Side-chain replacements at the interface of a nanobody and SecB

The target is preprotein translocase subunit SecB: MEQIKNSEFKFLGYRISKIECIIEDNFGVMSEKINHKINIINNFDSKNSRFVEVVLDISVKTESNSFNFFLQIKGGFEGNSEMDDILFKKLSQQNAPAILFPFARSIITSYTAQANIPPIILPALNFSQSN

The starting binder is a 122-residue nanobody: QVQLVESGGGLVQAGASLRLSCAASGSTVNSPLGRMGWYRQAPGKQRELVAAIITANGNPNYADSVKGRFTISRDRAKNMVYLQMNSLKPEDTAVYYCNFLTLKNGEFEPSWGQGTQVTVSS

Predicted structure:
């Protein structure tokens, strides 16, 4: 019964599994807004009921598709063995994406700077299910 | 807010060289996150990127059609951007535009010069 670390839900690290970027010859000719879309996938482990792999699929593109960027980032998370099942699922669906997203933001900013376009910094996002 | 003025265009024969210059003024350029570059537009075609330099890393980027022939460079002290164009071909004939590109409020926003004509005769 160990509560000393106050950590019932641990971030075990992340990896990048896919980056795709297409920049068309006409990129930068006209003013264009950026649209982004994030899909969240939870892969709960069948053997360890307190382990989840959380996947963010992040698409960032201009209205005309003159710039089109995709990032898939995967994070490992582990809950305490005594954690309530409903709490573990809630943390996996809300807290885990919130922990993982800042890494994705940094990756996207660094990549776009290296790709010789003005760096993209994604805004803060709400990972609440109610929204 | 940013003013860009190109010079150095003209009529040349195939195989010749030209050097384009772009003077940036107005001093309101947000330098670290901006991109300076050259675009061109041939008759009946869309405006296309030729070469660009971003301030953050200084590495150039080139369209495939000009690699090995064109060189972009920047003189930050003078707020100048140059395009050295060697081994010119008739298909390089276009109006060449200096460009400054920024990202503000989730929107890519270009600034343009008036352009300079380059004509390459056979």
């Amino acid at each position: 019964m160990e509560q000393i670390k106050n950590s019932e839900f641990k971030f075990l690290g992340y990896r990048i599994s896919k980056i795709e970027c297409i920049i068309e010859d006409n990129f930068g000719v006209m003013s264009e807004k950026i649209n982004h879309k994030i899909n969240i996938i939870n892969n709960f482990d069948s053997k360890n009921s307190r382990f989840v792999e959380v996947v963010l699929d992040i698409s960032v593109k201009t209205e005309s598709n003159s710039f089109n960027f995709f990032l898939q980032i995967k994070g490992g998370f582990e809950g305490n063995s005594e954690m309530d099942d409903i709490l573990f699922k809630k943390l996996s669906q809300q807290n885990a994406p919130a922990i993982l997203f800042p890494f994705a933001r940094s990756i996207i900013t660094s990549y776009t700077a290296q790709a010789n376009i003005p760096p993209i910094i994604l805004p803060a996002l709400n990972f609440s299910q109610s929204n | 807010q940013v003013q860009l003025v190109e010079s150095g265009g003209g009529l040349v024969q195939a195989g010749a060289s030209l050097r384009l210059s772009c003077a940036a003024s107005g001093s309101t350029v947000n330098s670290p996150l901006g991109r300076m570059g050259w675009y061109r537009q041939a008759p009946g075609k869309q405006r296309e990127l030729v070469a660009a330099i971003i301030t953050a890393n200084g590495n150039p980027n080139y369209a495939d059609s000009v690699k090995g022939r064109f060189t972009i460079s920047r003189d930050r002290a003078k707020n100048m951007v140059y395009l050295q164009m060697n081994s010119l071909k008739p298909e390089d004939t276009a109006v060449y535009y200096c460009n400054f590109l920024t990202l503000k409020n989730g929107e890519f926003e270009p600034s343009w010069g008036q352009g300079t004509q380059v004509t390459v005769s056979s």

Numbering is sequential along each chain and follows no antibody scheme. The site has two main parts. Target F27 to I34, a loop leading into a strand, meets the binder's CDR3 and nearby framework. Target A113 to I120, a helix end followed by a largely nonpolar loop, meets all three CDRs. All structures and outcomes here are computed predictions rather than measurements. Replacements are always in the binder, and each variant is made from and compared with the running best.

1. The first variant is L33Y + R35I in the usual shorthand, written here as L33->Y + R35->I. In CDR1, L33 rests against target P119, while R35 hydrogen-bonds to the backbone of target N116 and touches target P118. Predicted affinity is much lower, and the starting design stays. Y33 still meets target P119, and I35 lies against target N116, I117 and P118. Isoleucine's inability to form arginine's hydrogen bond is a plausible cause, although neither replacement is isolated.

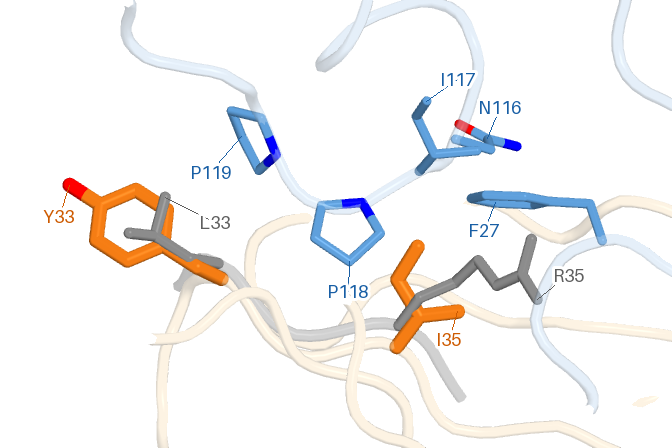
L33->Y + R35->I near target N116 to P119, with old side chains gray, new ones orange and target residues blue. Only one of the repeated predictions is pictured each time, with dashes for its possible hydrogen bonds; some don't hold up in repeat predictions, and the text doesn't count them.

2. In P60->T + E107->W, the CDR2 proline only grazes target N116, and the CDR3 glutamate lies along target E32 and K33. The pair is computed to be favorable and becomes the running best. T60 remains marginal, whereas W107 also covers target S31. Binder L33 reaches target I121, and binder N59 and E109 gain hydrogen bonds to target N116 and S31, respectively. Tryptophan may help by offering a broad surface and removing a negative charge beside target E32.

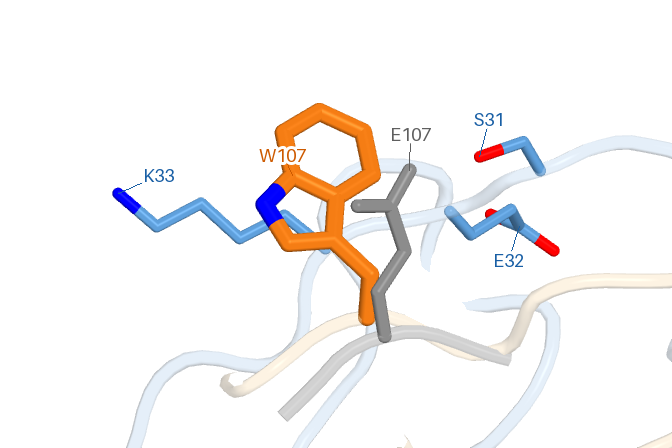
E107->W beside target S31, E32 and K33.

3. N99->S + L101->F alters CDR3, where N99 brushes target G28 and L101 sits against target F27, G28 and P118. Predicted affinity is lower, so the pair is dropped. S99 makes no lasting contact, F101 meets the same partners as leucine, and the hydrogen bonds just gained by binder N59 and E109 disappear. The larger ring may disturb a space that leucine already fills.

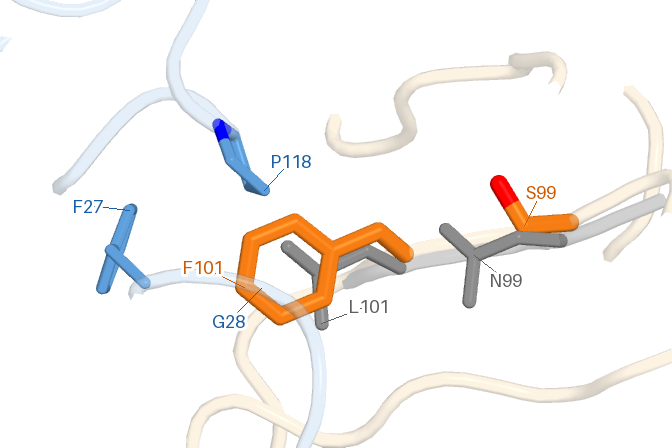
N99->S + L101->F with target F27, G28 and P118.

4. F108->S + E109->S replaces two CDR3 neighbors. F108 nestles among target F27, I34, T62, P118 and I120 and shares a backbone hydrogen bond with target E32; E109 bonds to target S31. The variant is computed to be unfavorable and is set aside. S108 keeps the backbone bond but otherwise touches only target I34, and S109 disengages. Binder L103 now reaches target F27 and P118, apparently without making up for the missing ring.

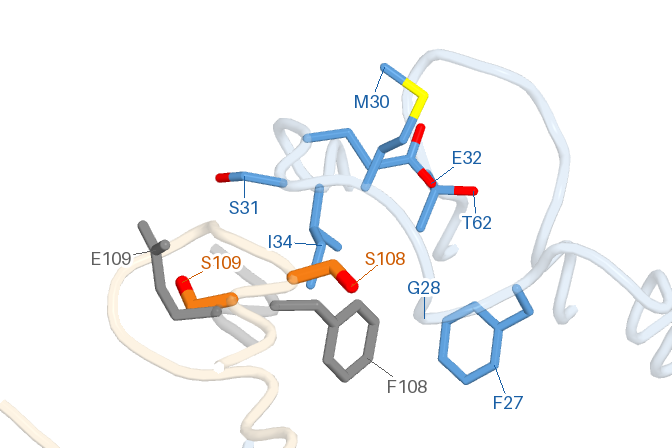
F108->S + E109->S with target F27, S31, E32, I34 and T62.

5. F108->S alone removes the same ring from between the two target segments. Predicted affinity is far lower, and F108 stays. Serine again retains only target I34 and the backbone bond, while binder R35 and N59 lose hydrogen bonds to target N116. The ring probably anchors the binder by burying nonpolar surface on both segments. The contacts do not clearly explain why the preceding double replacement costs less.

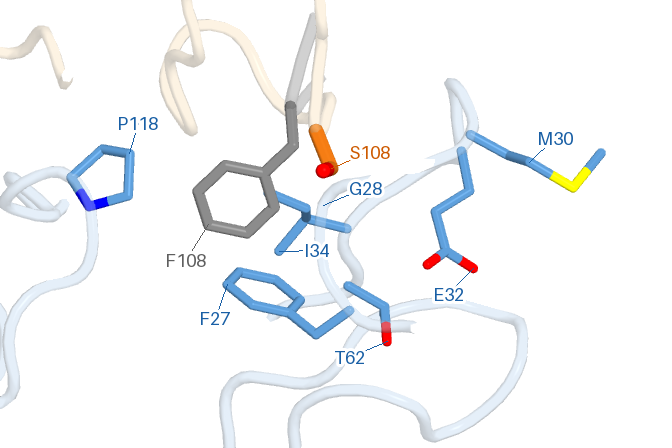
F108->S amid target F27, I34, T62 and P118.

6. I54->L + L103->F changes a CDR2 residue touching target N116 and I117 and a CDR3 residue touching target I34 and I120. Predicted affinity is higher, and both replacements are carried forward. L54 meets target A113 and I117, and F103 adds target I121. Binder N57 and N59 gain hydrogen bonds to the backbone of target A113, with N59 also bonding to that of target Q114. Leucine may seat CDR2 against the helix end while phenylalanine covers more of the nonpolar loop, but their shares cannot be separated.

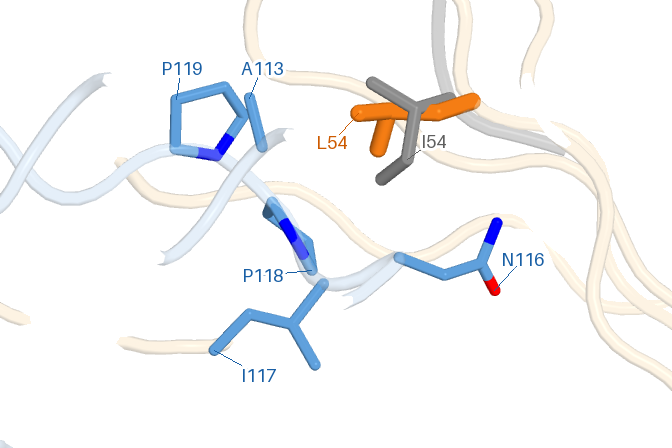
I54->L near target A113, N116 and I117.

7. G106->M adds a side chain where CDR3 has only a backbone hydrogen bond with target I34. This replacement is computed to be favorable and joins the running best. M106 preserves the bond and lies across target I34, H36, L122 and P123. Binder F103 also gains target P119, and binder F108 gains target F67. The flexible methionine probably buries a mostly nonpolar patch that glycine leaves uncovered.

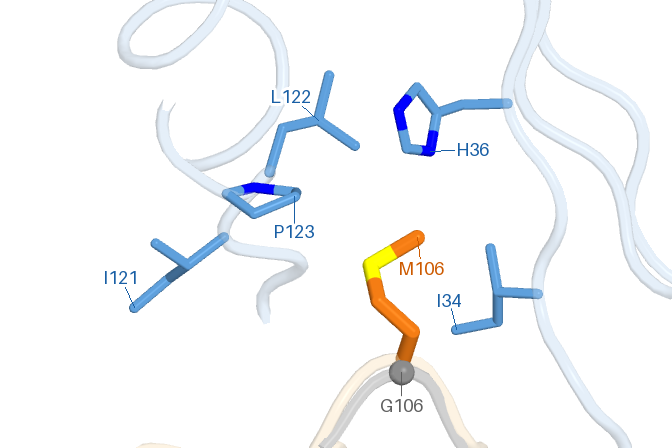
G106->M with target I34, H36, L122 and P123.

8. In L54->F + T102->S, the leucine now rests only on target A113, and the threonine skims target P118. The pair is computed to be strongly unfavorable and is discarded. F54 touches target A113 and P119 and makes a backbone hydrogen bond with target N116. However, binder R35 loses its hold on target N116, and binder L33 loses target I121. The ring may displace CDR1, though a contribution from serine cannot be excluded.

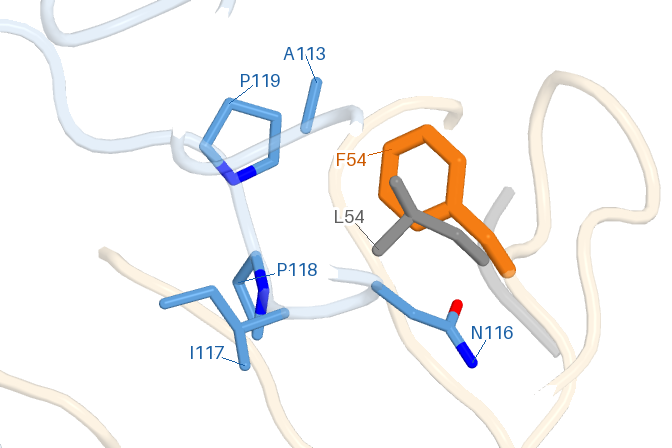
L54->F near target A113, N116 and P119.

9. P110->A replaces a CDR3 proline lying along target V29, M30 and S31. Predicted affinity is essentially unchanged, and the running best keeps proline. A110 touches target M30 and forms a backbone hydrogen bond with target S31, while binder F108 loses target F67. The new bond may offset the reduced packing.

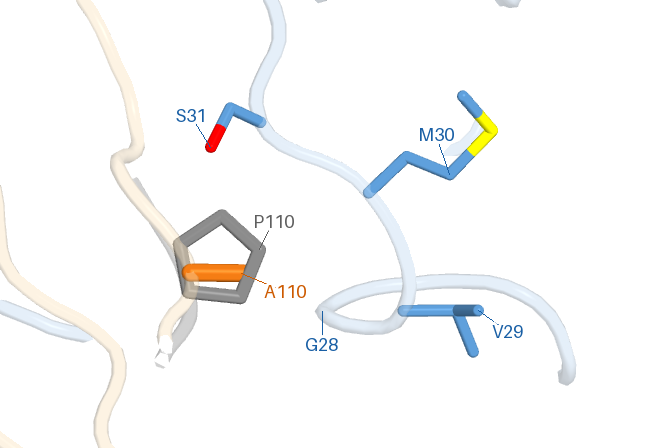
P110->A beside target V29, M30 and S31.

10. W107->D + P110->Q changes that proline together with the tryptophan covering target S31, E32 and K33. The variant has lower predicted affinity and is not kept. D107 touches only target K33, while Q110 meets target M30 and S31 and gains a backbone hydrogen bond to the latter. Since alanine is tolerated at binder position 110, suspicion falls on the small, negative aspartate near target E32, although glutamine could also contribute.

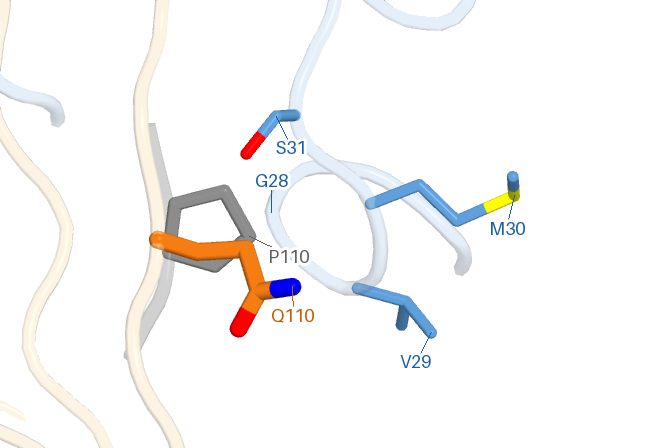
P110->Q beside target V29, M30 and S31.

11. L54->V shortens the side chain that touches target A113. Predicted affinity is lower, and leucine remains. V54 contacts target N116 and P119 instead, and binder N57 and N59 lose their hydrogen bonds to the helix end at target A113 and Q114. Valine, which branches close to the backbone, seems to position CDR2 less well.

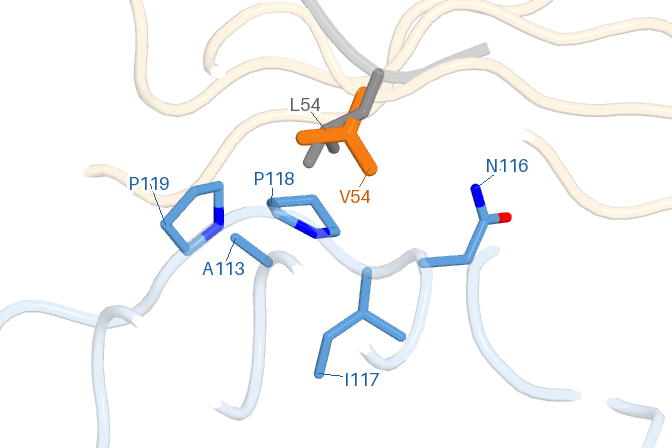
L54->V near target A113, N116 and P119.

12. L33->N puts a polar amide in place of the leucine lying on target P119 and I121. It is computed to be unfavorable and is dropped. N33 makes only glancing contact with target P118, and the CDR2 bonds to target A113 and Q114 are lost. These proline and isoleucine side chains offer an amide no hydrogen-bonding partner, which likely explains the preference for leucine.

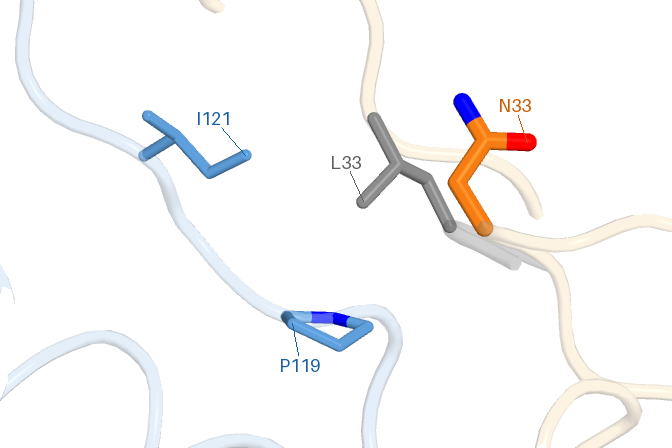
L33->N with target P119 and I121.

13. R35->L + E109->S replaces the arginine that bonds to target N116 and touches target P118, plus a glutamate now in only faint contact with target S31. Predicted affinity is much lower, leaving the running best unchanged. L35 touches target N116 and P118 without the hydrogen bond, and S109 stays peripheral. As with isoleucine here, nonpolar contact appears to be a poor substitute for arginine's bond to the target backbone.

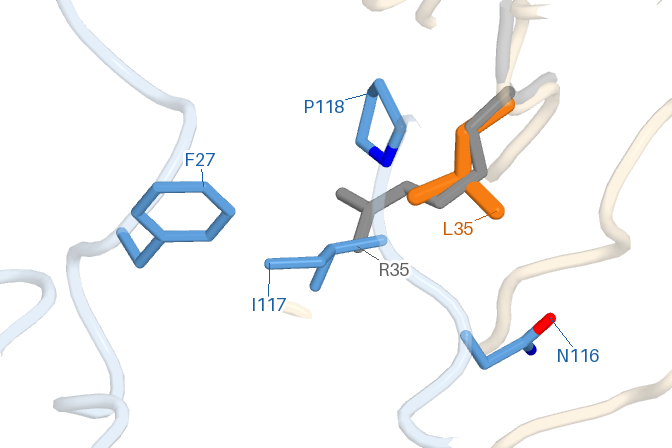
R35->L with target F27, N116, I117 and P118.

14. L54->M exchanges the leucine against target A113 for an unbranched residue of similar size. The exchange is computed to be unfavorable and is not adopted. M54 moves to target N116 and I117, while binder R35 loses target N116 and binder L33 loses target I121. Taken with valine and phenylalanine, this suggests that the position depends on shape as well as hydrophobicity.

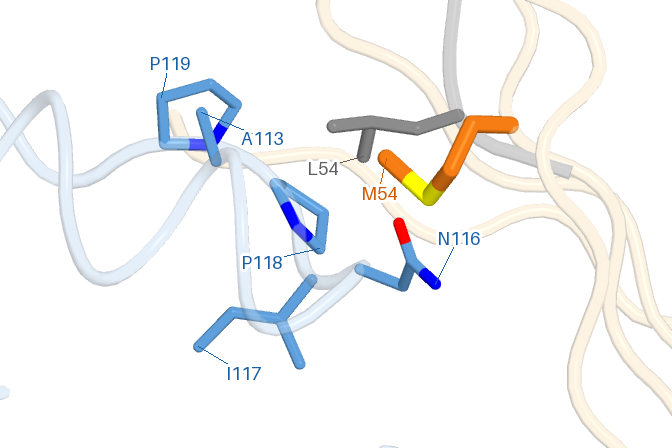
L54->M near target A113, N116 and I117.

15. L33->R + L101->K replaces one leucine touching target P119 and I121 and another touching target F27, G28 and P118. Predicted affinity is far lower, and both leucines stay. The variant cannot be placed reliably on the target, so its contacts are unknown. Burying positive charges against these nonpolar surfaces is a likely difficulty.

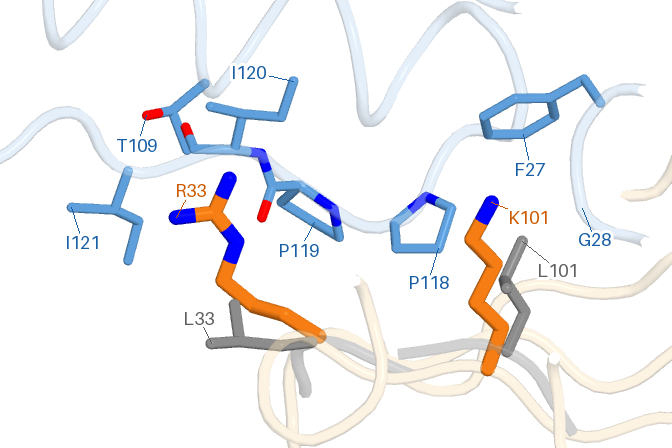
L33->R + L101->K laid onto the earlier design's pose, with target F27, G28, P118, P119 and I121.

16. In P32->T + F108->V, the CDR1 proline just brushes target P119, whereas the phenylalanine is surrounded by target F27, I34, T62, F67, I117, P118 and I120. The combination is computed to be strongly unfavorable and is rejected. T32 has no persistent contact, and V108 retains only target F27 and I34 and the backbone bond to target E32. Valine, like serine, is probably too small to fill this pocket.

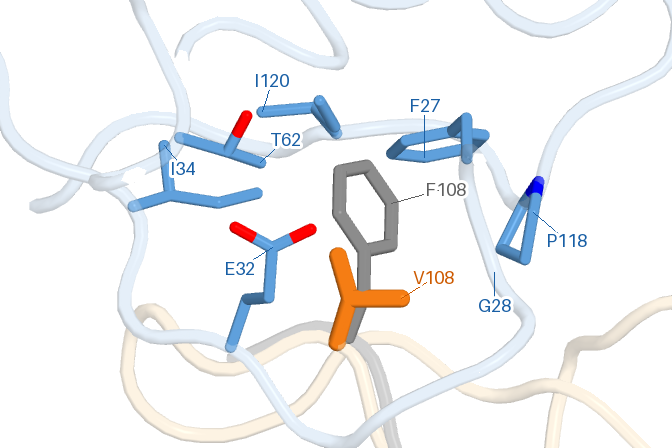
F108->V amid target F27, I34, T62, P118 and I120.

17. R35->E + L54->V reverses the charge of the residue bonded to target N116 and shortens the one touching target A113. With much lower predicted affinity, the variant is not carried forward. No dependable binding geometry emerges. Valine alone is already computed to be unfavorable, and glutamate plausibly adds to the penalty because it cannot donate a hydrogen bond to a backbone carbonyl.

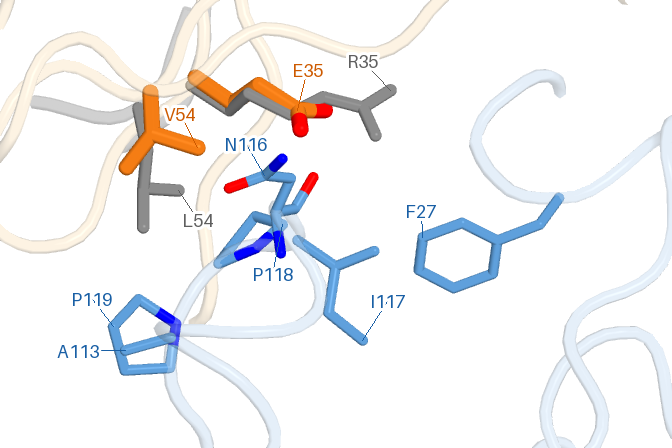
R35->E + L54->V with target A113 and N116 to P119.

18. W107->Y + P110->Y replaces the tryptophan along target S31 to K33 and the proline along target V29 to S31. Predicted affinity is much lower, and neither tyrosine is kept. Y107 loses target S31, while Y110 retains proline's partners and adds a backbone hydrogen bond to target S31. The CDR2 bonds to target A113 and Q114 disappear, perhaps because the binder shifts as a whole. The local contacts do not explain so large a loss.

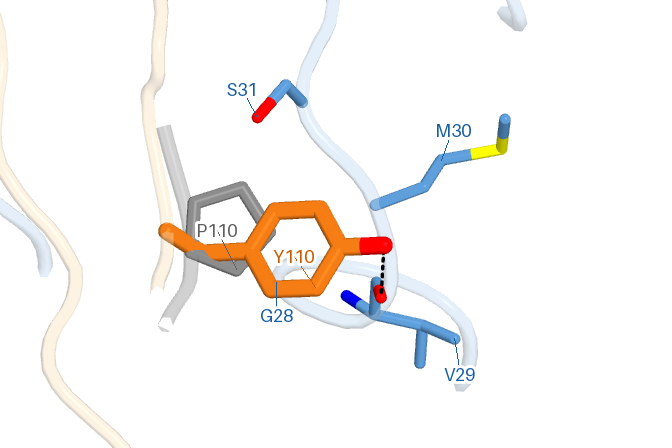
P110->Y beside target V29, M30 and S31.

The best design overall carries I54->L + P60->T + L103->F + G106->M + E107->W. Its predicted affinity is much higher than that of the starting design, and its interface is modelled with confidence.

Its sequence is: QVQLVESGGGLVQAGASLRLSCAASGSTVNSPLGRMGWYRQAPGKQRELVAAILTANGNTNYADSVKGRFTISRDRAKNMVYLQMNSLKPEDTAVYYCNFLTFKNMWFEPSWGQGTQVTVSS

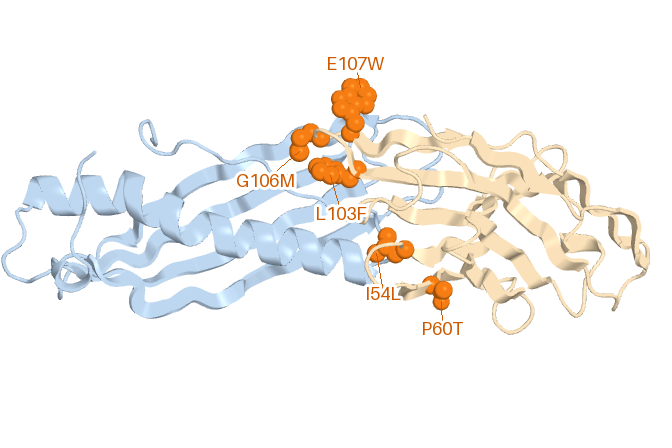
The whole final complex, with the target pale blue, the binder pale orange and the side chains that differ from the start as orange spheres.

Against SecB, the predictions favor a hydrophobic CDR3 that joins the two parts of the site. Binder position 108 calls for a large aromatic side chain in the pocket around target F27, I34 and P118, and methionine at binder position 106 extends the interface to target H36, L122 and P123. Both also pair through their backbones with the target strand. Binder L101, F103 and W107 surround this core, although the evidence for each comes from paired replacements. Binder position 110 accepts proline or alanine, and framework Y39 and W112 hold the target backbone at F27 and V29.

In the binder's other loops, the predictions favor arginine at 35 to bond to the backbone of target N116, and a nonpolar leucine at 33 over target P119 and I121. Leucine is also preferred at binder position 54, where it accompanies hydrogen bonds from binder N57 and N59 to the target's helix end. The predictions argue against shrinking binder F108, removing the hydrogen-bond donor at 35, placing polar or charged groups on the target's nonpolar surfaces, and putting an acidic residue near target E32. Added bulk appears useful where it covers open target surface and leaves neighboring hydrogen bonds intact.